User: The target is an ODP domain-containing protein from Nitrososphaeria, possibly just one domain of it, and the binder is a nanobody.

Target sequence: MSTGRRKFKFIMTPHVHHWDSMMIFEETTKSLFTSDLFIQPGDNKPVSSDDLSESMVKLYQAVGIFASEQPVRQTVQRLARLKPEMVYPMHGSCFDSSMFPKYEDALMKNQFAFTNMLLGQKLEVS

Starting nanobody: QVQLVESGGGLVQAEGSLRLSCLVSGDIEDDAIMGWYRQAPGKQREFVARIDDEGKRIYADSVRGRFTISKDNSKKTLYLQMGSLQPEDTAVYYCRLLDDNNYWGQGTQVTVSS

Predicted complex (target, then binder):
């Protein structure tokens, strides 16, 4: 979709975290708006070069908004190929392309989805 | 189908240099992203460097200024030039190619002695 001087790409991201979820990529500035993906708790810096990827994963583990890691991991790999210059999650600090690989890697290697946390923990919360 | 084979690892003294190579067999998509990761003993795998189809390079902070990623599209080869090596750089180094799929090599061992 084009809005005069800017072009927006709507990216369907089913199950990240809703079945009809989508993200927005602005092609001129390569700005990626990721909704609930890449959110982190409680920093008041609008843009951060700090590595908050561990905090992001712990937040997802605590809140349990993702049913499965696989759709999230597939989506992050698709987003990497858009080559975003800036990433704007719905909550927490925004970050630039130099940090993207750290956040991607954290999602690729950690358990954070509700169903995997329950099965992996052998129902520790029961 | 794509396969990745790393080479060039070995034993090197601190402050030394090594050049890693990753040969790609198969077709590389025009927009593929290629990179290097490493895994030290007892640690999780970590990002080292990547290069995209436009030649933009991104480095982990721990290697910036010491390592240089490059590629030769005609030879289907990704490189990592590693300089000023320290014992903390000791790890298995993995080549990665990301297109519609996510491909990893088998790894090459780099050992830096003090």
């Amino acid at each position: 979709m084009s809005t005069g001087r800017r072009k927006f790409k709507f990216i369907m991201t089913p199950h990240v975290h809703h079945w009809d979820s989508m993200m927005i990529f602005e092609e001129t500035t390569k700005s990626l708006f990721t909704s609930d993906l890449f959110i982190q708790p409680g920093d008041n810096k609008p843009v951060s070069s700090d590595d908050l990827s561990e905090s992001m994963v712990k937040l997802y583990q605590a809140v349990g908004i993702f049913a499965s890691e696989q759709p999230v991991r597939q989506t992050v790999q698709r987003l990497a190929r858009l080559k975003p210059e800036m990433v704007y999650p719905m909550h927490g600090s925004c970050f630039d392309s130099s940090m993207f690989p750290k956040y991607e890697d954290a999602l690729m290697k950690n358990q954070f989805a509700f169903t995997n946390m329950l099965l992996g923990q052998k129902l520790e919360v029961s | 189908q794509v396969q990745l084979v790393e080479s060039g690892g070995g034993l090197v003294q601190a402050e030394g240099s090594l050049r890693l190579s990753c040969l790609v067999s198969g077709d590389i998509e025009d927009d593929a992203i290629m990179g290097w990761y490493r895994q030290a003993p007892g640690k999780q795998r970590e990002f080292v460097a990547r290069i995209d189809d436009e030649g933009k390079r991104i480095y982990a902070d721990s290697v910036r200024g010491r390592f240089t990623i490059s590629k030769d599209n005609s030879k289907k080869t990704l490189y990592l030039q590693m300089g000023s090596l320290q014992p903390e750089d000791t790890a298995v180094y993995y080549c990665r190619l990301l297109d519609d799929n996510n491909y990893w090599g088998q790894g090459t061992q780099v050992t830096v002695s003090s």

Where do they meet?

Expert: The site is mostly helical, including target Gln77, Ala80, Arg81 and much of Ser97 to Lys109, with Lys83 and Glu85 in a loop and Lys30 on a strand. All structures and binding effects here come from computational prediction, not measurement. Numbering is sequential along each chain rather than by an antibody scheme. Each mutant is built on and compared with the template, the best nanobody so far.

User: What do Arg96→Ile and Asn102→Thr do in CDR3?

Expert: They are predicted to be severely damaging. Both original residues hydrogen-bond to target Gln77, and Arg96 forms a salt bridge with target Glu104. Isoleucine can do neither, which may matter, but the mutant has no reliable pose to inspect.

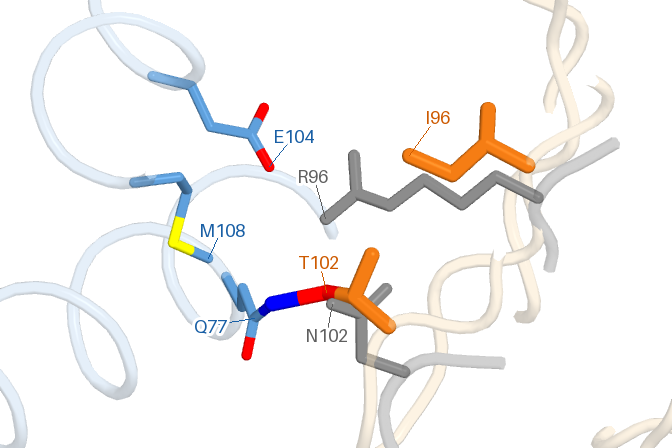
Arg96→Ile and Asn102→Thr near target Gln77, Glu104 and Met108, with old side chains gray, new ones orange and target residues blue. Throughout, dashed lines are the polar contacts of just the one model drawn; the description keeps to bonds found in a majority of the models.

User: And Asp53→Glu with Asp99→Gly?

Expert: The pair is expected to hurt badly. Asp53 in CDR2 pairs with target Lys83, while the backbone of Asp99 in CDR3 bonds to target Arg81. A longer acid or a looser loop could be responsible.

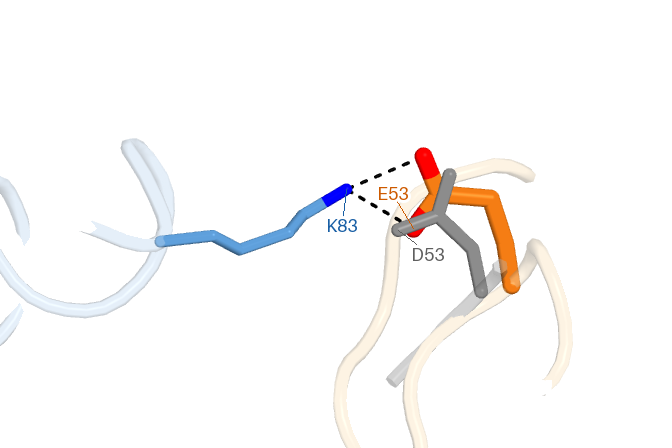
Asp53→Glu beside target Lys83.

User: What about Ile33→Glu in CDR1?

Expert: It is predicted to diminish binding sharply. Ile33 rests against target Ala80 and Arg81. Despite the nearby positive charge, this spot seems to need nonpolar packing more than another acid.

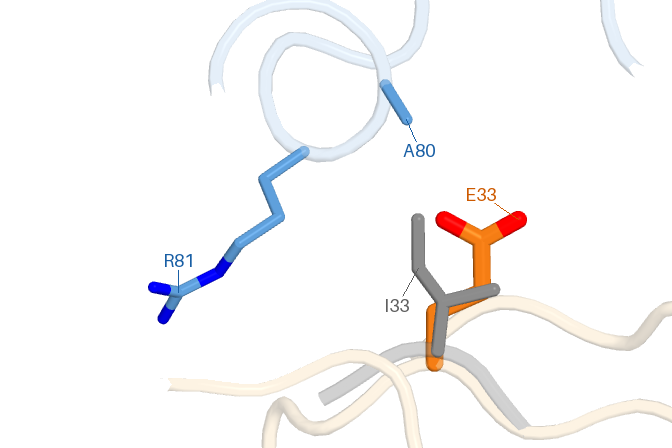
Ile33→Glu overlaid on the template's pose, with target Ala80 and Arg81.

User: Suppose Ile33→Tyr comes with Asp52→Trp and Asn102→Met?

Expert: That is predicted to be highly deleterious. In the template, Ile33 meets target Ala80 and Arg81, and Asp52 lies against target Lys83. Two large rings may crowd this patch, while methionine cannot replace the hydrogen bond to target Gln77.

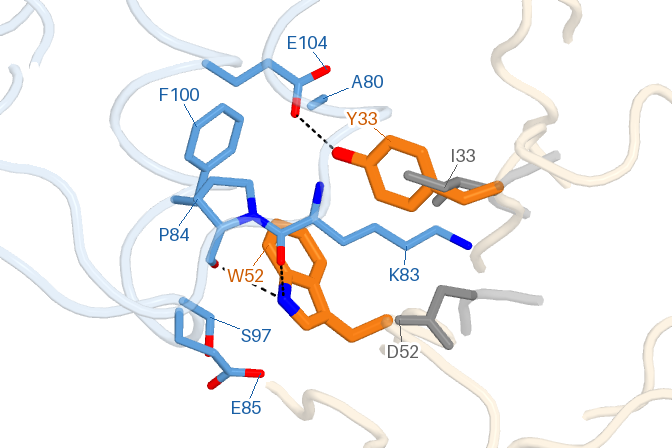
Ile33→Tyr and Asp52→Trp amid target residues including Ala80, Lys83 and Phe100.

User: How does Ile58→Gly fare in CDR2?

Expert: It is predicted to destabilize the complex greatly. Ile58 covers target Ser97, Ser98 and Pro101, and removing its side chain presumably leaves a gap.

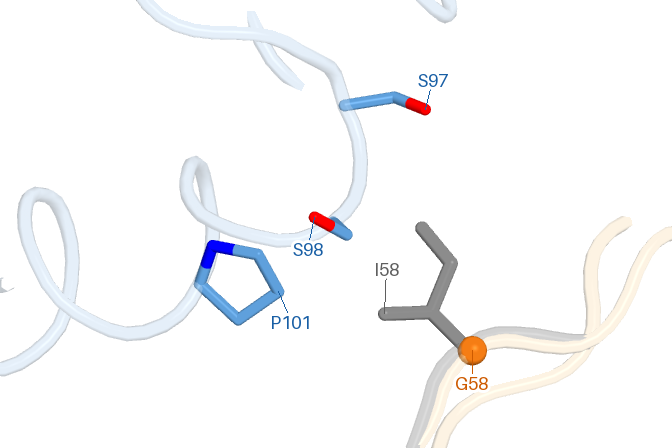
Ile58→Gly overlaid on the template's pose, with target Ser97, Ser98 and Pro101.

User: And Ile58→Thr?

Expert: This too is expected to hurt badly. Threonine is branched like isoleucine but smaller and polar, so both results suggest that the surface around target Pro101 needs hydrophobic bulk.

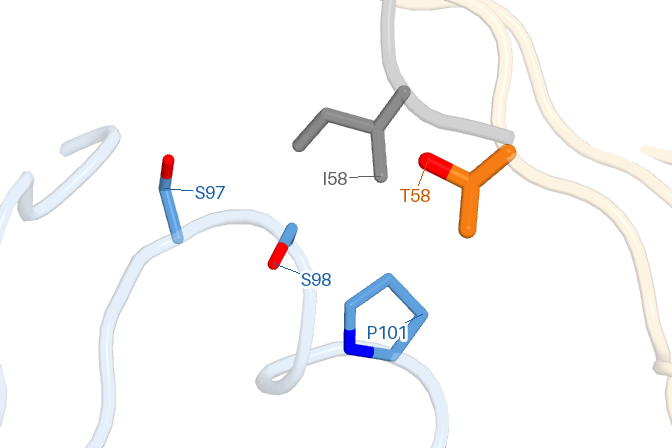
Ile58→Thr beside target Ser97, Ser98 and Pro101.

User: What happens with Asp31→Leu, Arg96→Lys and Asp100→Asn?

Expert: Together they are predicted to be very damaging. Asp31 in CDR1 and Asp100 in CDR3 both form salt bridges with target Arg81, and both lose their charge. Lysine stays positive but may reach target Glu104 less well.

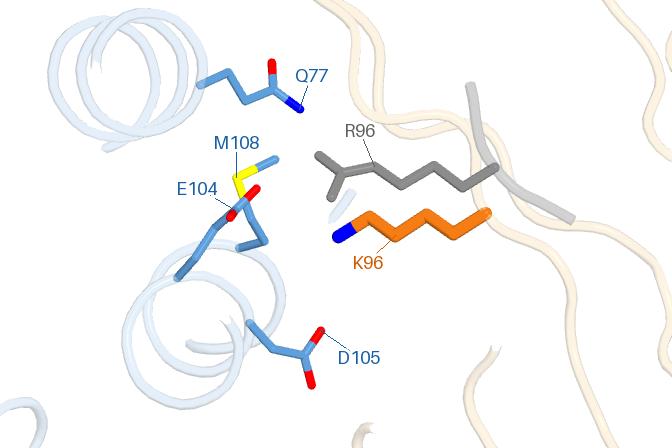
Arg96→Lys near target Gln77, Glu104, Asp105 and Met108.

User: What of Asp31→Ile, Glu54→Met and Leu98→Thr?

Expert: They are predicted to diminish binding steeply. The swaps remove acids that pair with target Arg81, Lys30 and Lys83, and shorten a CDR3 leucine lying against target Gln77 and Arg81. With no dependable pose, lost charge pairing is only a plausible cause.

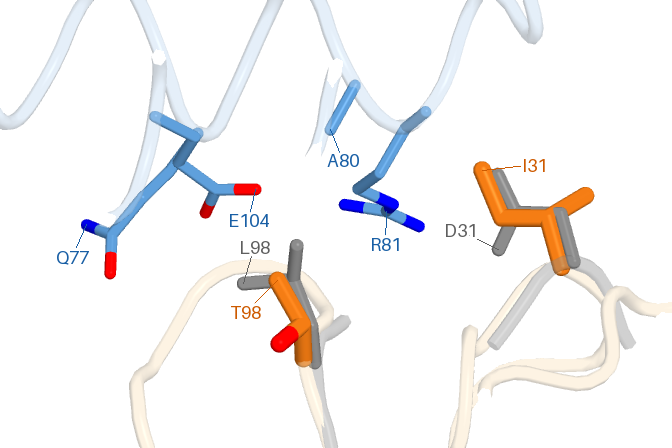
Asp31→Ile and Leu98→Thr overlaid on the template's pose, near target Gln77 and Arg81.

User: And Asp100→Ile alone?

Expert: It is predicted to be deleterious. The mutant cannot be placed with confidence, but isoleucine cannot keep the salt bridge to target Arg81, the likely cost.

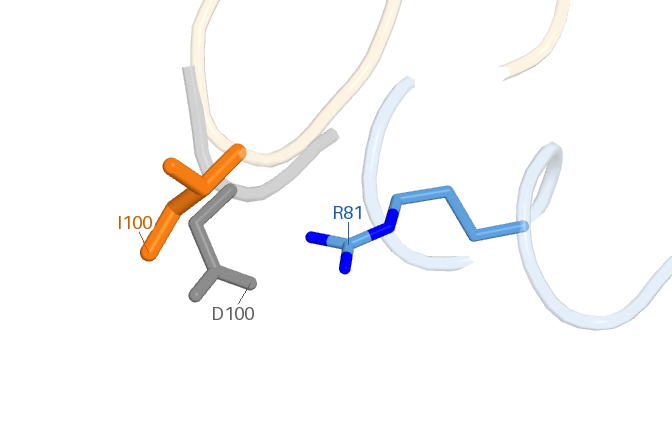
Asp100→Ile beside target Arg81.

User: How about Ile33→Val, Asp53→Asn and Leu98→Ile?

Expert: These are predicted to destabilize the complex severely. Each looks conservative, yet together they remove a charge facing target Lys83 and reshape side chains touching target Gln77, Ala80 and Arg81. No single swap can be blamed.

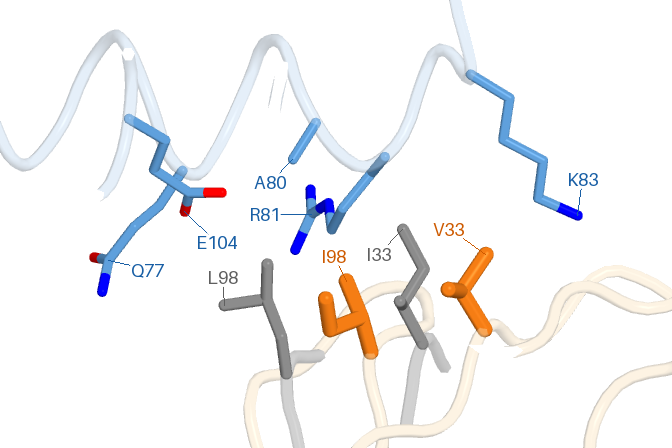
Ile33→Val and Leu98→Ile near target Gln77, Ala80 and Arg81.

User: What about Asp99→Gly with Asn102→Asp?

Expert: This pair is predicted to be beneficial, and becomes the template. Gly99 keeps the backbone bond to target Arg81, and Asp102 still touches and hydrogen-bonds to target Gln77. Binder Glu29 loses its salt bridge to target Arg81, and binder Arg96 its bond to target Gln77, so the contacts do not explain the gain. Glycine's acceptance here casts suspicion on Asp53→Glu in the earlier pair.

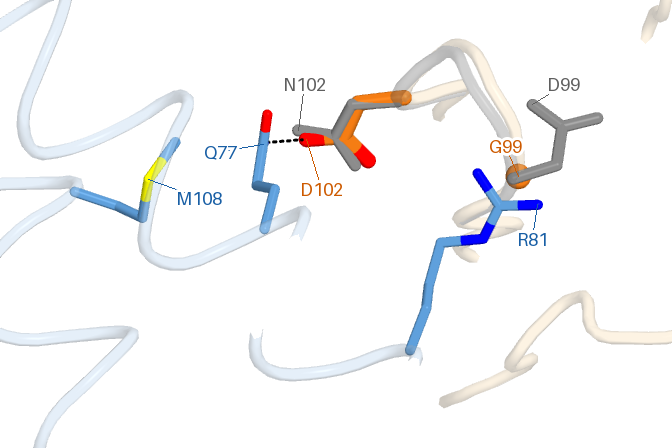
Asp99→Gly and Asn102→Asp with target Gln77, Arg81 and Met108.

User: What do Arg50→His and Arg96→Gln do?

Expert: They are expected to hurt. In this template both arginines pair with target Glu104, and Arg50 in CDR2 also touches target Pro101. The mutant docks differently, with both new residues bonding to target Gln77 and His50 touching target Met108. Losing both salt bridges may cause the shift.

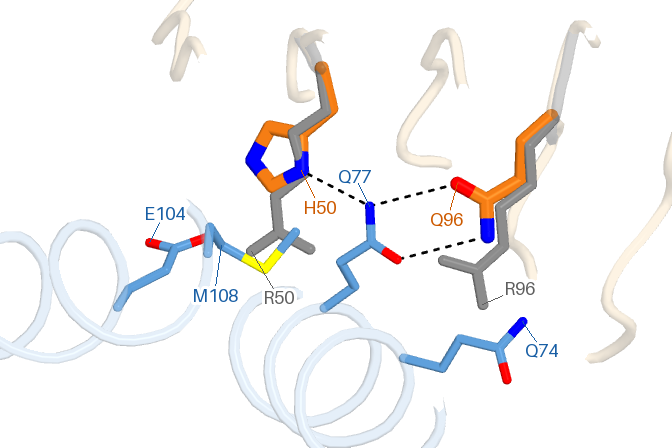
Arg50→His and Arg96→Gln near target Gln77, Glu104 and Met108, with the template overlaid on the new pose.

User: And Asp100→Tyr?

Expert: It is predicted to be damaging. Tyrosine only grazes target Arg81, where aspartate makes a salt bridge. As with isoleucine, the missing charge seems to matter.

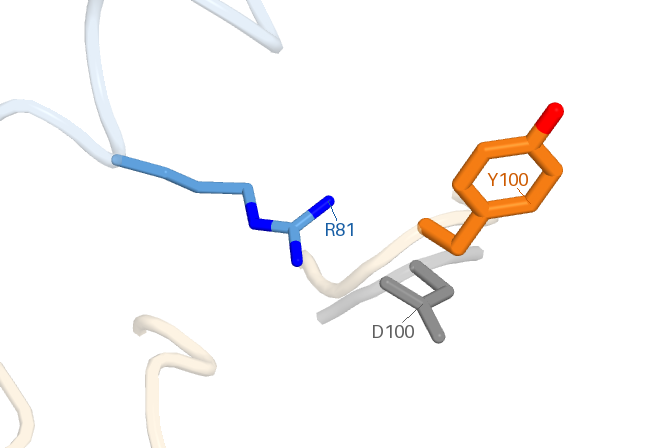
Asp100→Tyr beside target Arg81.

User: How does Leu98→Phe fare with Asp100→His?

Expert: The combination is predicted to be strongly deleterious, leaving no trustworthy pose. The acid facing target Arg81 is gone again, and phenylalanine may be too bulky for leucine's place against target Gln77 and Arg81.

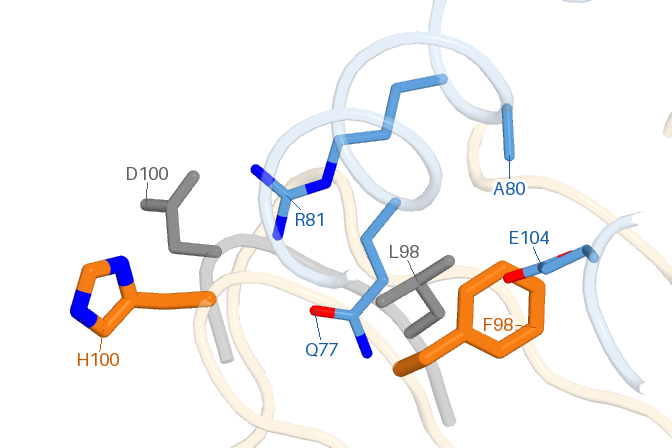
Leu98→Phe and Asp100→His near target Gln77, Ala80 and Arg81.

User: What about Arg50→Trp?

Expert: It is predicted to boost binding greatly, and joins the template. Tryptophan gives up the salt bridge to target Glu104 but extends the packing from target Pro101 to Ala80 and Phe100. Covering this nonpolar patch apparently also outweighs losing binder Glu54's salt bridge to target Lys83 and binder Leu98's contact with target Arg81.

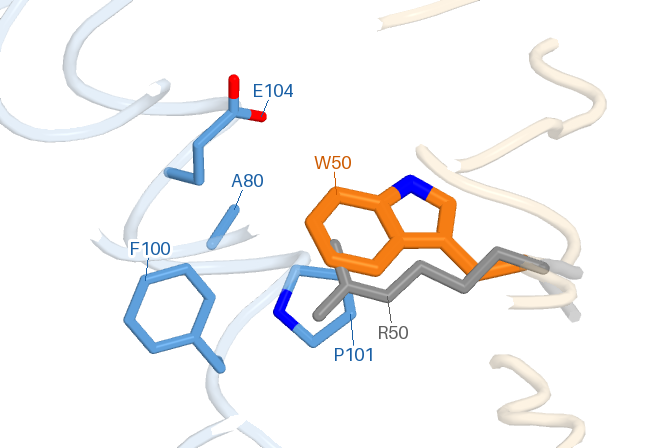
Arg50→Trp with target Ala80, Phe100, Pro101 and Glu104.

User: And Glu29→Ala, Leu98→Ser and Gly99→Asp?

Expert: They are predicted to be advantageous, and all three carry forward. In CDR1, Ala29 gives up only a marginal contact with target Arg81. Binder Ser98 hydrogen-bonds to target Gln77 where leucine merely rested, and the restored Asp99 bonds through its backbone to target Gln77 as well as Arg81.

Elsewhere, binder Asn101 gains a backbone bond to target Gln77, while binder Asp31 and Trp50 gain packing against target Arg81 and Glu104, respectively. Binder Asp102 loses its bond to target Gln77, and binder Glu54 its salt bridge to target Lys30. The reworked hydrogen bonding may explain the gain, though no swap is isolated.

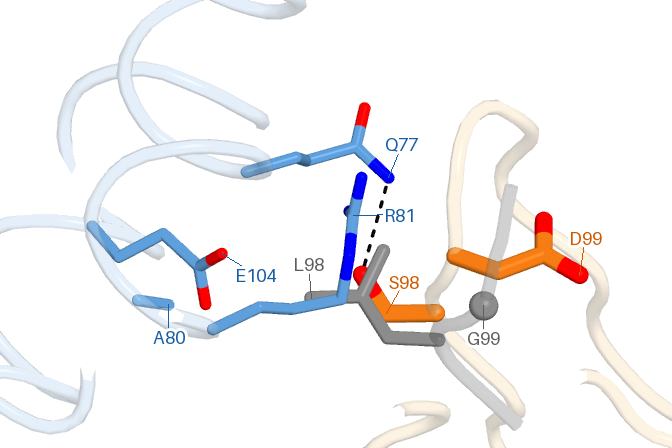
Leu98→Ser and Gly99→Asp near target Gln77, Ala80 and Arg81.

User: What does Met34→Leu do in CDR1?

Expert: It is predicted to be neutral, and the template stays. Neither side chain makes lasting contact with the target.

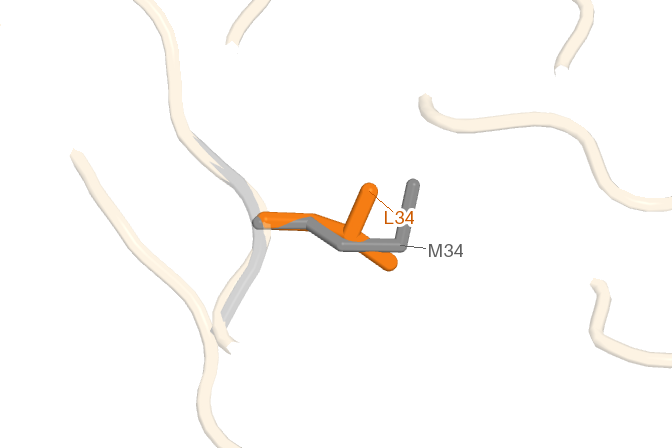
Met34→Leu, with no target residue near enough to draw.

User: And Glu54→Thr in CDR2?

Expert: The swap is predicted to be tolerated, with no clear gain, and is not kept. Both residues lean against target Lys83. Glu54 has already lost its salt bridges in this template, so its charge is probably dispensable.

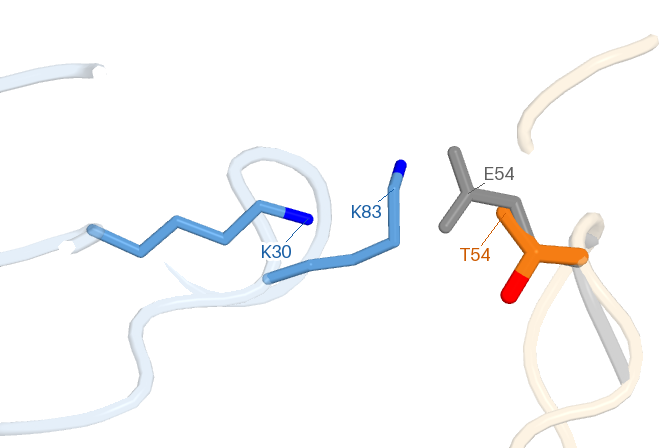
Glu54→Thr with target Lys30 and Lys83.

User: Which design comes out best?

Expert: The template carrying Glu29→Ala, Arg50→Trp, Leu98→Ser and Asn102→Asp, with position 99 back to aspartate. It is predicted to bind far better than the start, with a confidently modelled interface.

Its sequence: QVQLVESGGGLVQAEGSLRLSCLVSGDIADDAIMGWYRQAPGKQREFVAWIDDEGKRIYADSVRGRFTISKDNSKKTLYLQMGSLQPEDTAVYYCRLSDDNDYWGQGTQVTVSS

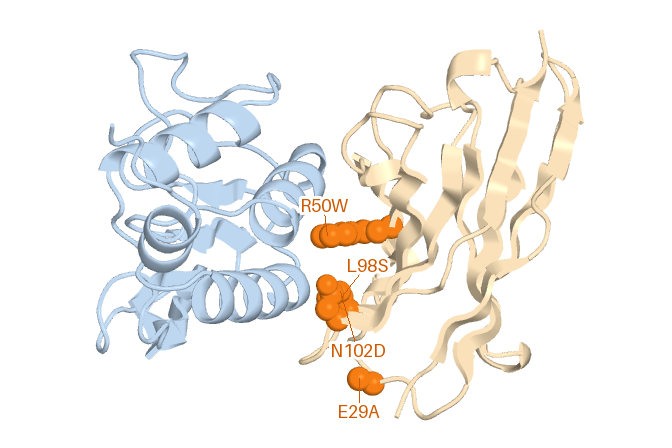
The whole complex, with the target pale blue, the binder pale orange and side chains that differ from the start as orange spheres.

User: What does this target want from a binder?

Expert: The predictions favor a nonpolar center: binder Trp50 over target Ala80, Phe100 and Pro101, flanked by binder Ile33 and Ile58. Around it they favor matched charges, with binder Asp31 and Asp100 facing target Arg81, binder Asp53 facing target Lys83, and binder Arg96 facing target Glu104. Of these four, only Asp100 is tested alone. Target Gln77 appears to suit a small polar side chain at binder position 98, together with CDR3 backbone hydrogen bonds. Binder Arg45 and Lys56 add untested salt bridges to target Asp105 and Glu85, while binder positions 34 and 54 allow some latitude.

The predictions argue against an acid at binder position 33, a small or polar residue at 58, and loss of the negative charge at 100.